How can a binder grip a surface of acidic side chains and exposed backbone without paying too much to strip away their water? That was the problem posed by this site on the transferase hexapeptide (six repeat-containing) protein from Okibacterium fritillariae, where short strands and loops mix carboxylates with a few nonpolar groups. The binder was a 114-residue nanobody. The structures and outcomes below all came from computer prediction, with nothing measured in a lab.

Target: MTLWIRAWGGNVGAGLTVERGATLRHPPSSGWDIGTAVYLGRNCILDIQPGAVLAIGSRTKIMHFVVIGAETRIEIGEDVQISEFSSVRDANHVIDSPVVIAKSGMKSSAISIGNDVWVGRGSAVLSGAKIESGAVVGANSVVNKGVDSDSIVAGAPARLLRKRQNR

Starting nanobody: QVQLVESGGGLVQVGGSLRLSCVVSGSTFDRRAMGWYRQAPGKRREMVADITALGLANYAGSVKGRFTISRDNAKKTSYLQMNNVKPEDTGVYYCRLGFSSDYWGQGTQVTVSS

Here is the predicted structure of the unmutated complex.
């Protein structure tokens, strides 16, 4: 995968690990910037539109069955863990229109995830989410807006539970 | 092709302030993260701060609350504002473009004296 990403103009550091069944829905592009020692778990799906930006910092782990869908831009920092069955998507169907949803098109807003973030298994990170460094997202949560640094949030929609200590 | 030039280093007194700049030429600056790293003599290069293309900043614990990273995409420039400097901040400061890239500046010396 490293050679393939580079052949299409993408940037990737050493030590990329890709497990069986990982799928790219589109070819890589010059908008890809992947750090060193990144891990892509089994059956991950990278659904990155042509012209979209995907940035993944060093030592970040995208665990098994994670879907990352970018219409515009998804930035994920260093030392992040996106746990199994989570979704990170920067686009939604337009729903406030006179036509059926399937024909209403998409709108997108970039997602950014800082460093040292843990997204618990089965969570959804939605369009426009801004998750600051050190945040923790509990399992099966839905993040639809900003999460402040070192915050522990959970629920659908996610709400603050507490701050991390000794940071 | 792609060039990164640091400036603003020099001698600064303990407790003082200094602002470093990194100008990037020949690249897609606005799509990439920027980082600042430092290396003291005999030490490994360490991360000081980084900032994503969307402006999300991250800091090493040793500089939190004292240093501020920023970027000006129009000028293709990243800044590191160093406040309340300490002797352990002495070293060569390098800027970096992107996560995977080999694009580094040549470095600028910062020396903190009492």
């Amino acid at each position: 995968m490293t050679l393939w990403i580079r052949a299409w103009g993408g940037n990737v550091g050493a030590g990329l690990t890709v497990e069986r069944g990982a799928t790219l829905r589109h070819p890589p592009s010059s908008g890809w910037d992947i750090g060193t020692a990144v891990y892509l778990g089994r059956n991950c799906i990278l659904d990155i539109q042509p012209g979209a930006v995907l940035a993944i910092g060093s030592r970040t782990k995208i665990m098994h069955f994670v879907v990352i869908g970018a219409e515009t831009r998804i930035e994920i920092g260093e030392d992040v863990q996106i746990s199994e069955f989570s979704s990170v998507r920067d686009a939604n169907h337009v729903i406030d229109s006179p036509v059926v949803i399937a024909k209403s098109g998409m709108k997108s807003s970039a997602i950014s995830i800082g460093n040292d973030v843990w997204v618990g298994r089965g969570s959804a990170v939605l369009s426009g989410a801004k998750i600051e460094s050190g945040a923790v997202v509990g399992a099966n949560s839905v993040v639809n807006k900003g999460v402040d640094s070192d915050s522990i949030v959970a629920g659908a929609p996610a709400r603050l539970l507490r701050k991390r200590q000794n940071r | 092709q792609v060039q990164l030039v640091e400036s603003g280093g020099g001698l600064v007194q303990v407790g003082g302030s200094l602002r470093l700049s990194c100008v990037v030429s020949g690249s897609t600056f606005d799509r990439r993260a920027m980082g600042w790293y430092r290396q003291a003599p005999g030490k490994r290069r360490e991360m000081v701060a980084d900032i994503t293309a969307l402006g999300l900043a991250n800091y090493a614990g040793s500089v939190k609350g004292r240093f501020t990273i920023s970027r000006d995409n129009a000028k293709k420039t990243s800044y590191l504002q160093m406040n309340n400097v300490k002797p352990e901040d002495t070293g060569v400061y390098y800027c970096r473009l992107g996560f995977s890239s080999d694009y580094w500046g040549q470095g600028t010396q910062v020396t903190v004296s009492s």

Numbering runs sequentially along each chain rather than following an antibody scheme. Each step was compared with the baseline, the best design up to then.

## Step 1: F99N

The nanobody's F99, in CDR3, lay against target D33, A55, I56, G57 and E78, and its backbone hydrogen-bonded to D33. With asparagine there, predicted affinity rose sharply, and F99N joined the baseline.

N99 kept the backbone bond and added hydrogen bonds to the main chain of D33 and I56. In CDR1, R32 also gained contacts with target S30 and D33. An amide probably satisfied exposed peptide groups that a phenyl ring could only cover.

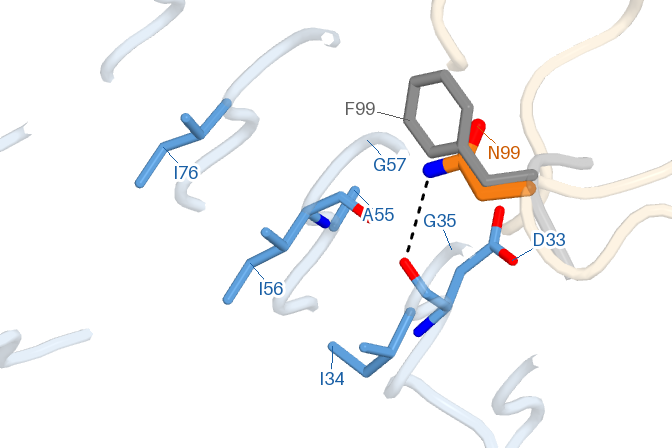
F99N near target D33, A55 and I56, with the old side chain gray, the new one orange and target residues blue. These views use one predicted model apiece and draw its polar contacts as dashes; only those that persist from model to model count as bonds in the text.

## Step 2: N58D

In CDR2, N58 touched target N115 and hydrogen-bonded to S133. The aspartate variant ranked far worse.

D58 touched both residues but bonded to N115 instead, and several CDR1 contacts disappeared. The likely cost was swapping a hydrogen-bond donor for a negative charge on an already acidic surface.

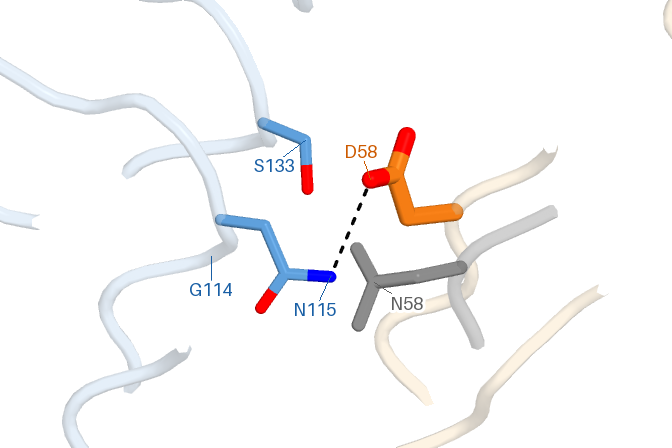
N58D beside target G114, N115 and S133.

## Step 3: D30W

D30, in CDR1, only grazed target R73. Tryptophan reduced predicted binding greatly.

W30 found no consistent partner on the target, so the contacts did not explain the size of the drop. Lost attraction to R73 or a disturbed loop could have contributed.

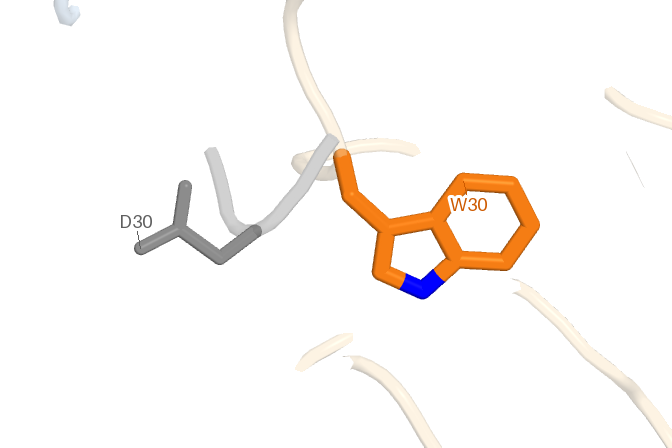
D30W, with no target residue near enough to be drawn.

## Step 4: R96P

At the base of CDR3, R96 formed a salt bridge with target E78. On changing it to proline, the modelled interface deteriorated badly.

The variant could not be placed reliably on the target. Proline removed both the positive charge and a backbone NH, so the damage may have come from the missing bridge, a distorted loop base, or both.

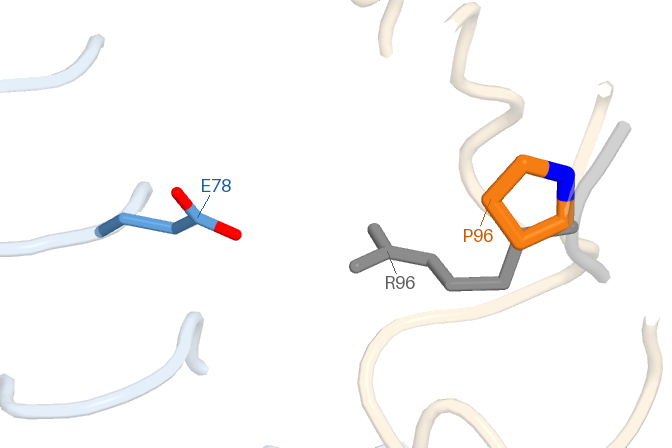
R96P with target E78.

## Step 5: S100W

S100, in CDR3, hydrogen-bonded to target N11 and rested against V12. Tryptophan was expected to hurt severely.

No dependable binding arrangement emerged. The indole was probably too large for the space that serine occupied beside this target loop.

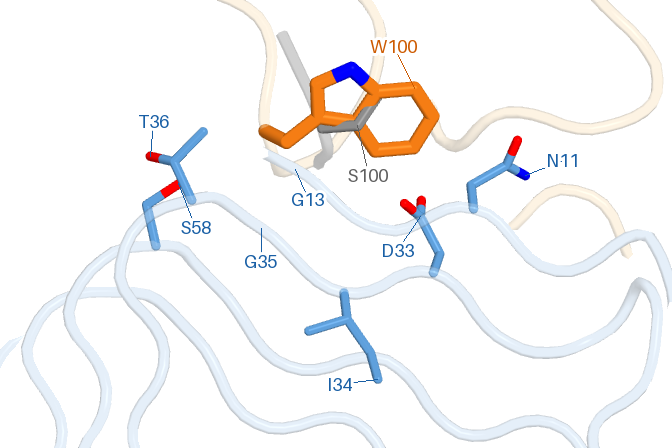
S100W among target N11, G13, D33 and G35.

## Step 6: R31F

The CDR1 residue R31 hydrogen-bonded to target S30 and touched G31. Predicted affinity fell with phenylalanine.

The ring met S30, G31 and V53 but could not make the hydrogen bond, and the neighboring R32 lost its contact with target D33. The nonpolar contact apparently did not make up for losing a positively charged donor.

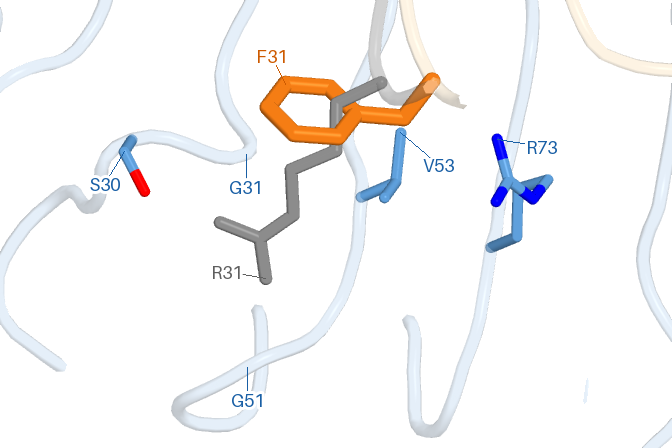
R31F near target S30, G31 and V53.

## Step 7: N99D

The baseline's N99 touched target D33 and hydrogen-bonded to the backbone of D33 and I56. Aspartate, almost identical in shape, ranked far worse.

The prediction settled on no trustworthy complex. A carboxylate cannot donate to backbone carbonyls and would sit near the acidic D33, which suggested that shape alone was not enough here.

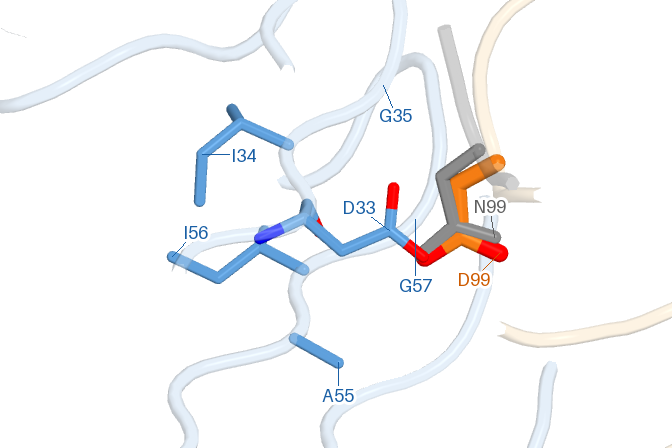
N99D laid onto the baseline's pose, near target D33, A55 and I56.

## Step 8: N99I

Isoleucine offered a branched hydrocarbon in place of the amide bonded to target D33 and I56. Predicted binding was much reduced.

Here too, the nanobody's placement was uncertain. Like the original phenylalanine, isoleucine had no side-chain group with which to satisfy the target's backbone.

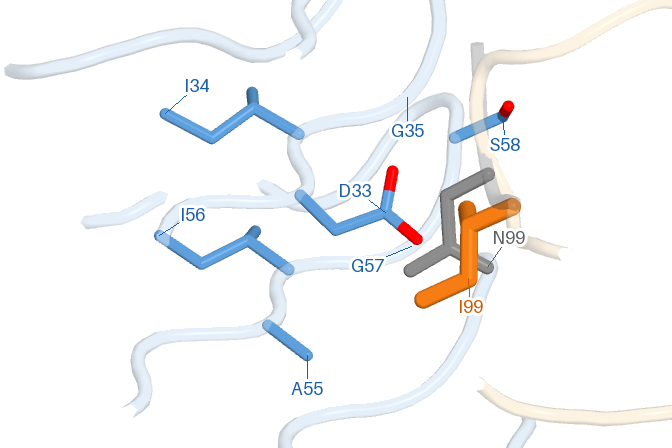
N99I beside target D33, A55, I56 and G57.

## Step 9: L54I

L54, in CDR2, nestled against target R73, E75 and A110, with a backbone hydrogen bond to E75. With its isomer isoleucine, the modelled interface deteriorated substantially.

I54 retained only the R73 contact, although the nanobody's L56 picked up target S112. Branching closer to the main chain probably spoiled both the side-chain fit and the backbone's approach to E75.

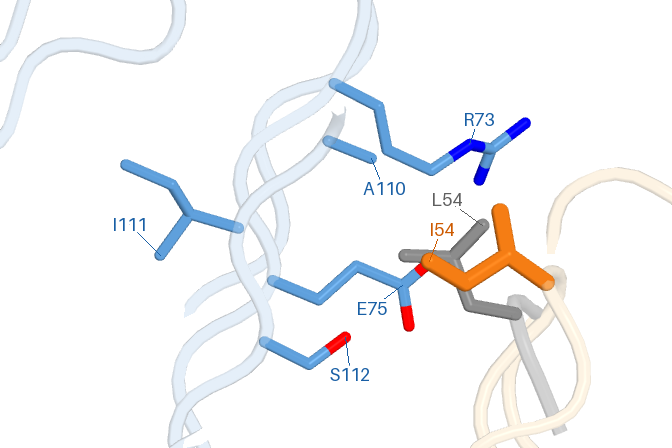
L54I near target R73, E75 and A110.

## Step 10: N99T

Threonine put a hydroxyl where N99 had presented its amide to the backbone of target D33 and I56. Predicted affinity fell steeply.

No credible docked structure resulted. Threonine can donate a hydrogen bond, but it is shorter and branches early, so the position seemed to need asparagine's reach and geometry as well as polarity.

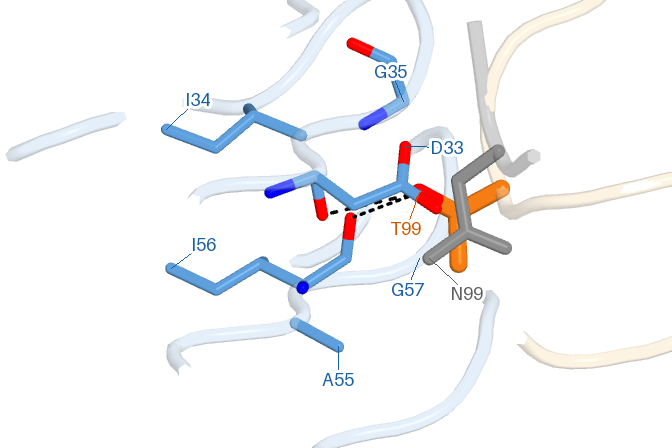
N99T beside target D33, A55 and I56.

## Step 11: S100T

This substitution added one methyl group to S100, which bonded to target N11 and touched V12. The variant ranked worse.

T100 touched both residues but lost the hydrogen bond, while the nanobody's R32 let go of target S30 and D33. The methyl may have turned the hydroxyl away from its partner in a tight space.

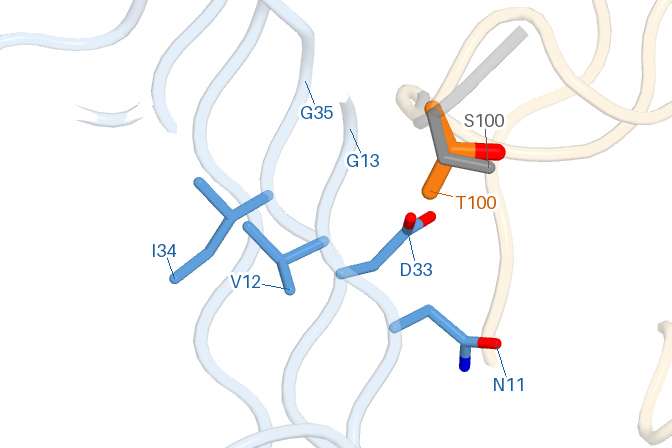
S100T near target N11, V12 and D33.

## Step 12: T52M

T52, in CDR2, touched target E75 and hydrogen-bonded to it. Methionine was expected to help, and T52M was carried forward alongside F99N.

M52 gave up that bond but stretched across E75, I76 and I113. The nanobody's L56 regained target S112 and E132, while some hydrogen bonds to S30 and N11 dropped out. A long, flexible, nonpolar chain probably filled the space between the target's strands better than threonine had.

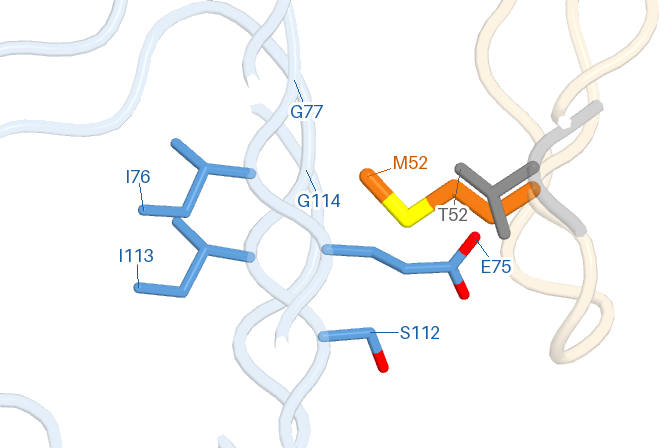
T52M against target E75, I76 and I113.

## Step 13: M52R

The newly placed M52 lay along target E75, I76 and I113. Arginine, also long but charged, reduced predicted binding heavily.

R52 made only glancing contact with E75, I76, G77, E78 and N115, and the nanobody's S100 lost its backbone bond to target D33. Despite the nearby glutamates, no salt bridge appeared. The guanidinium was probably too bulky and too hard to dehydrate for this spot.

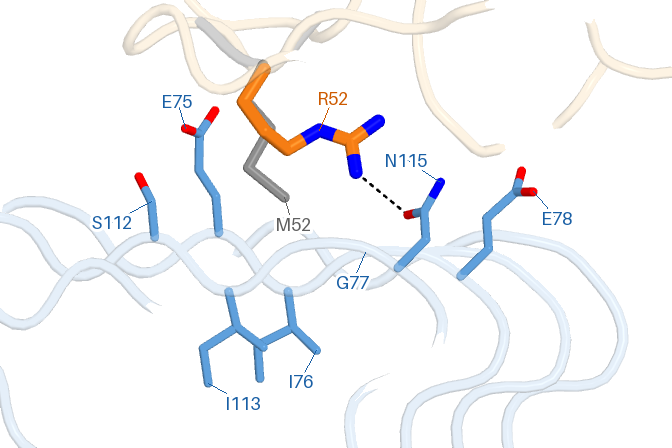
M52R among target E75, I76, E78 and N115.

## Step 14: S100K

In the current baseline, S100 touched target N11 and V12, and its backbone bonded to D33. With lysine, predicted affinity dropped a long way.

K100 kept only the N11 contact and did not pair with D33. Its length presumably outweighed any benefit from the charge.

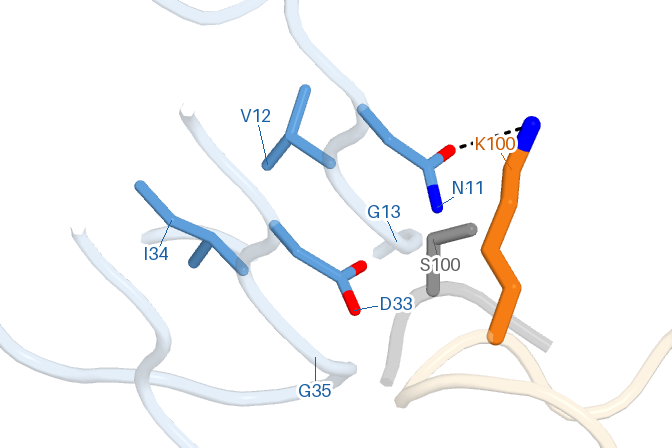
S100K near target N11, V12 and D33.

## Step 15: S100Q

Glutamine placed a longer, neutral polar chain where S100 met target N11, V12 and D33. It ranked far worse.

Q100 still touched N11 and V12, but the backbone bond to D33 was gone. Every replacement tried here was larger than serine, and the smallest did the least predicted harm, pointing to a size limit.

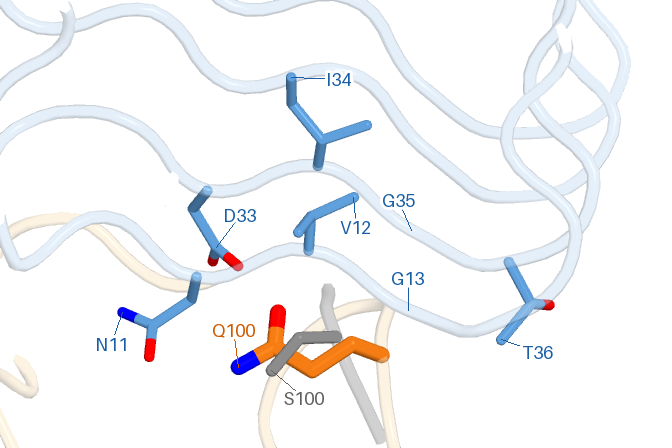
S100Q beside target N11, V12 and D33.

## Step 16: A53G

A53, in CDR2, engaged target E75 through a backbone hydrogen bond. With glycine, the modelled interface improved, and the substitution was kept.

G53 preserved that bond. Elsewhere, the nanobody's D30 formed a salt bridge with target R73, while N99 lost its close contact with D33. Removing the methyl may have let the loop relax and CDR1 settle closer, though that link was indirect.

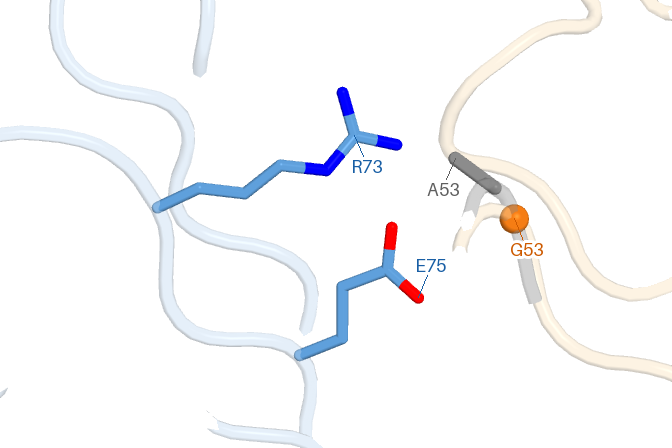
A53G near target R73 and E75.

## The resulting design and the target's preferences

The best design overall was T52M/A53G/F99N. It ranked far better than the start, and its interface was predicted with confidence.

Final nanobody: QVQLVESGGGLVQVGGSLRLSCVVSGSTFDRRAMGWYRQAPGKRREMVADIMGLGLANYAGSVKGRFTISRDNAKKTSYLQMNNVKPEDTGVYYCRLGNSSDYWGQGTQVTVSS

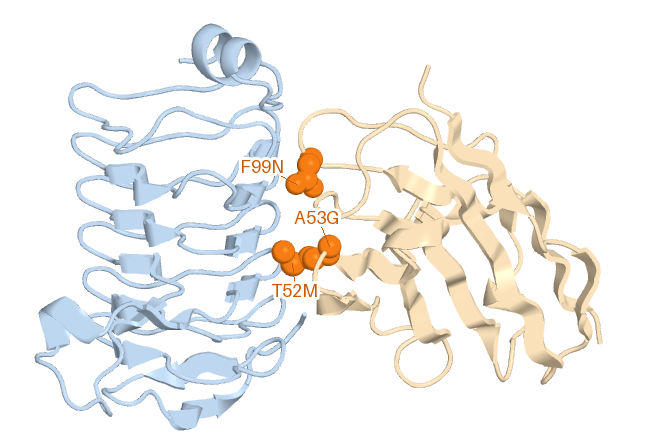
The whole final complex, with the target pale blue, the nanobody pale orange and the side chains changed from the start as orange spheres.

In CDR2, the predictions favored a close fit along the target's strands: methionine at 52 against I76 and I113, leucine at 54 against R73 and A110, and glycine at 53, with the backbones of 53 and 54 bonded to E75. Neutral asparagine was preferred over aspartate at 58, near target S133.

In CDR3, they favored compact polar residues, with serine at 100 beside target N11, V12 and D33, and asparagine at 99. N99 brought the largest predicted gain, although its hydrogen bonds were not among the final model's main contacts, leaving its exact role less certain.

Around these, the models favored keeping the nanobody's D30 opposite target R73, R31 near S30 and R96 opposite E78. R32 also paired with target D33 but was never varied. The things to avoid were added acids at 58 or 99, nonpolar or early-branching residues at 99, anything larger than serine at 100, arginine at 52, isoleucine at 54, proline at 96 and aromatics at 30 or 31. Acidic as the site was, neither added positive charge helped in the predictions, which rewarded fit and well-placed hydrogen bonds.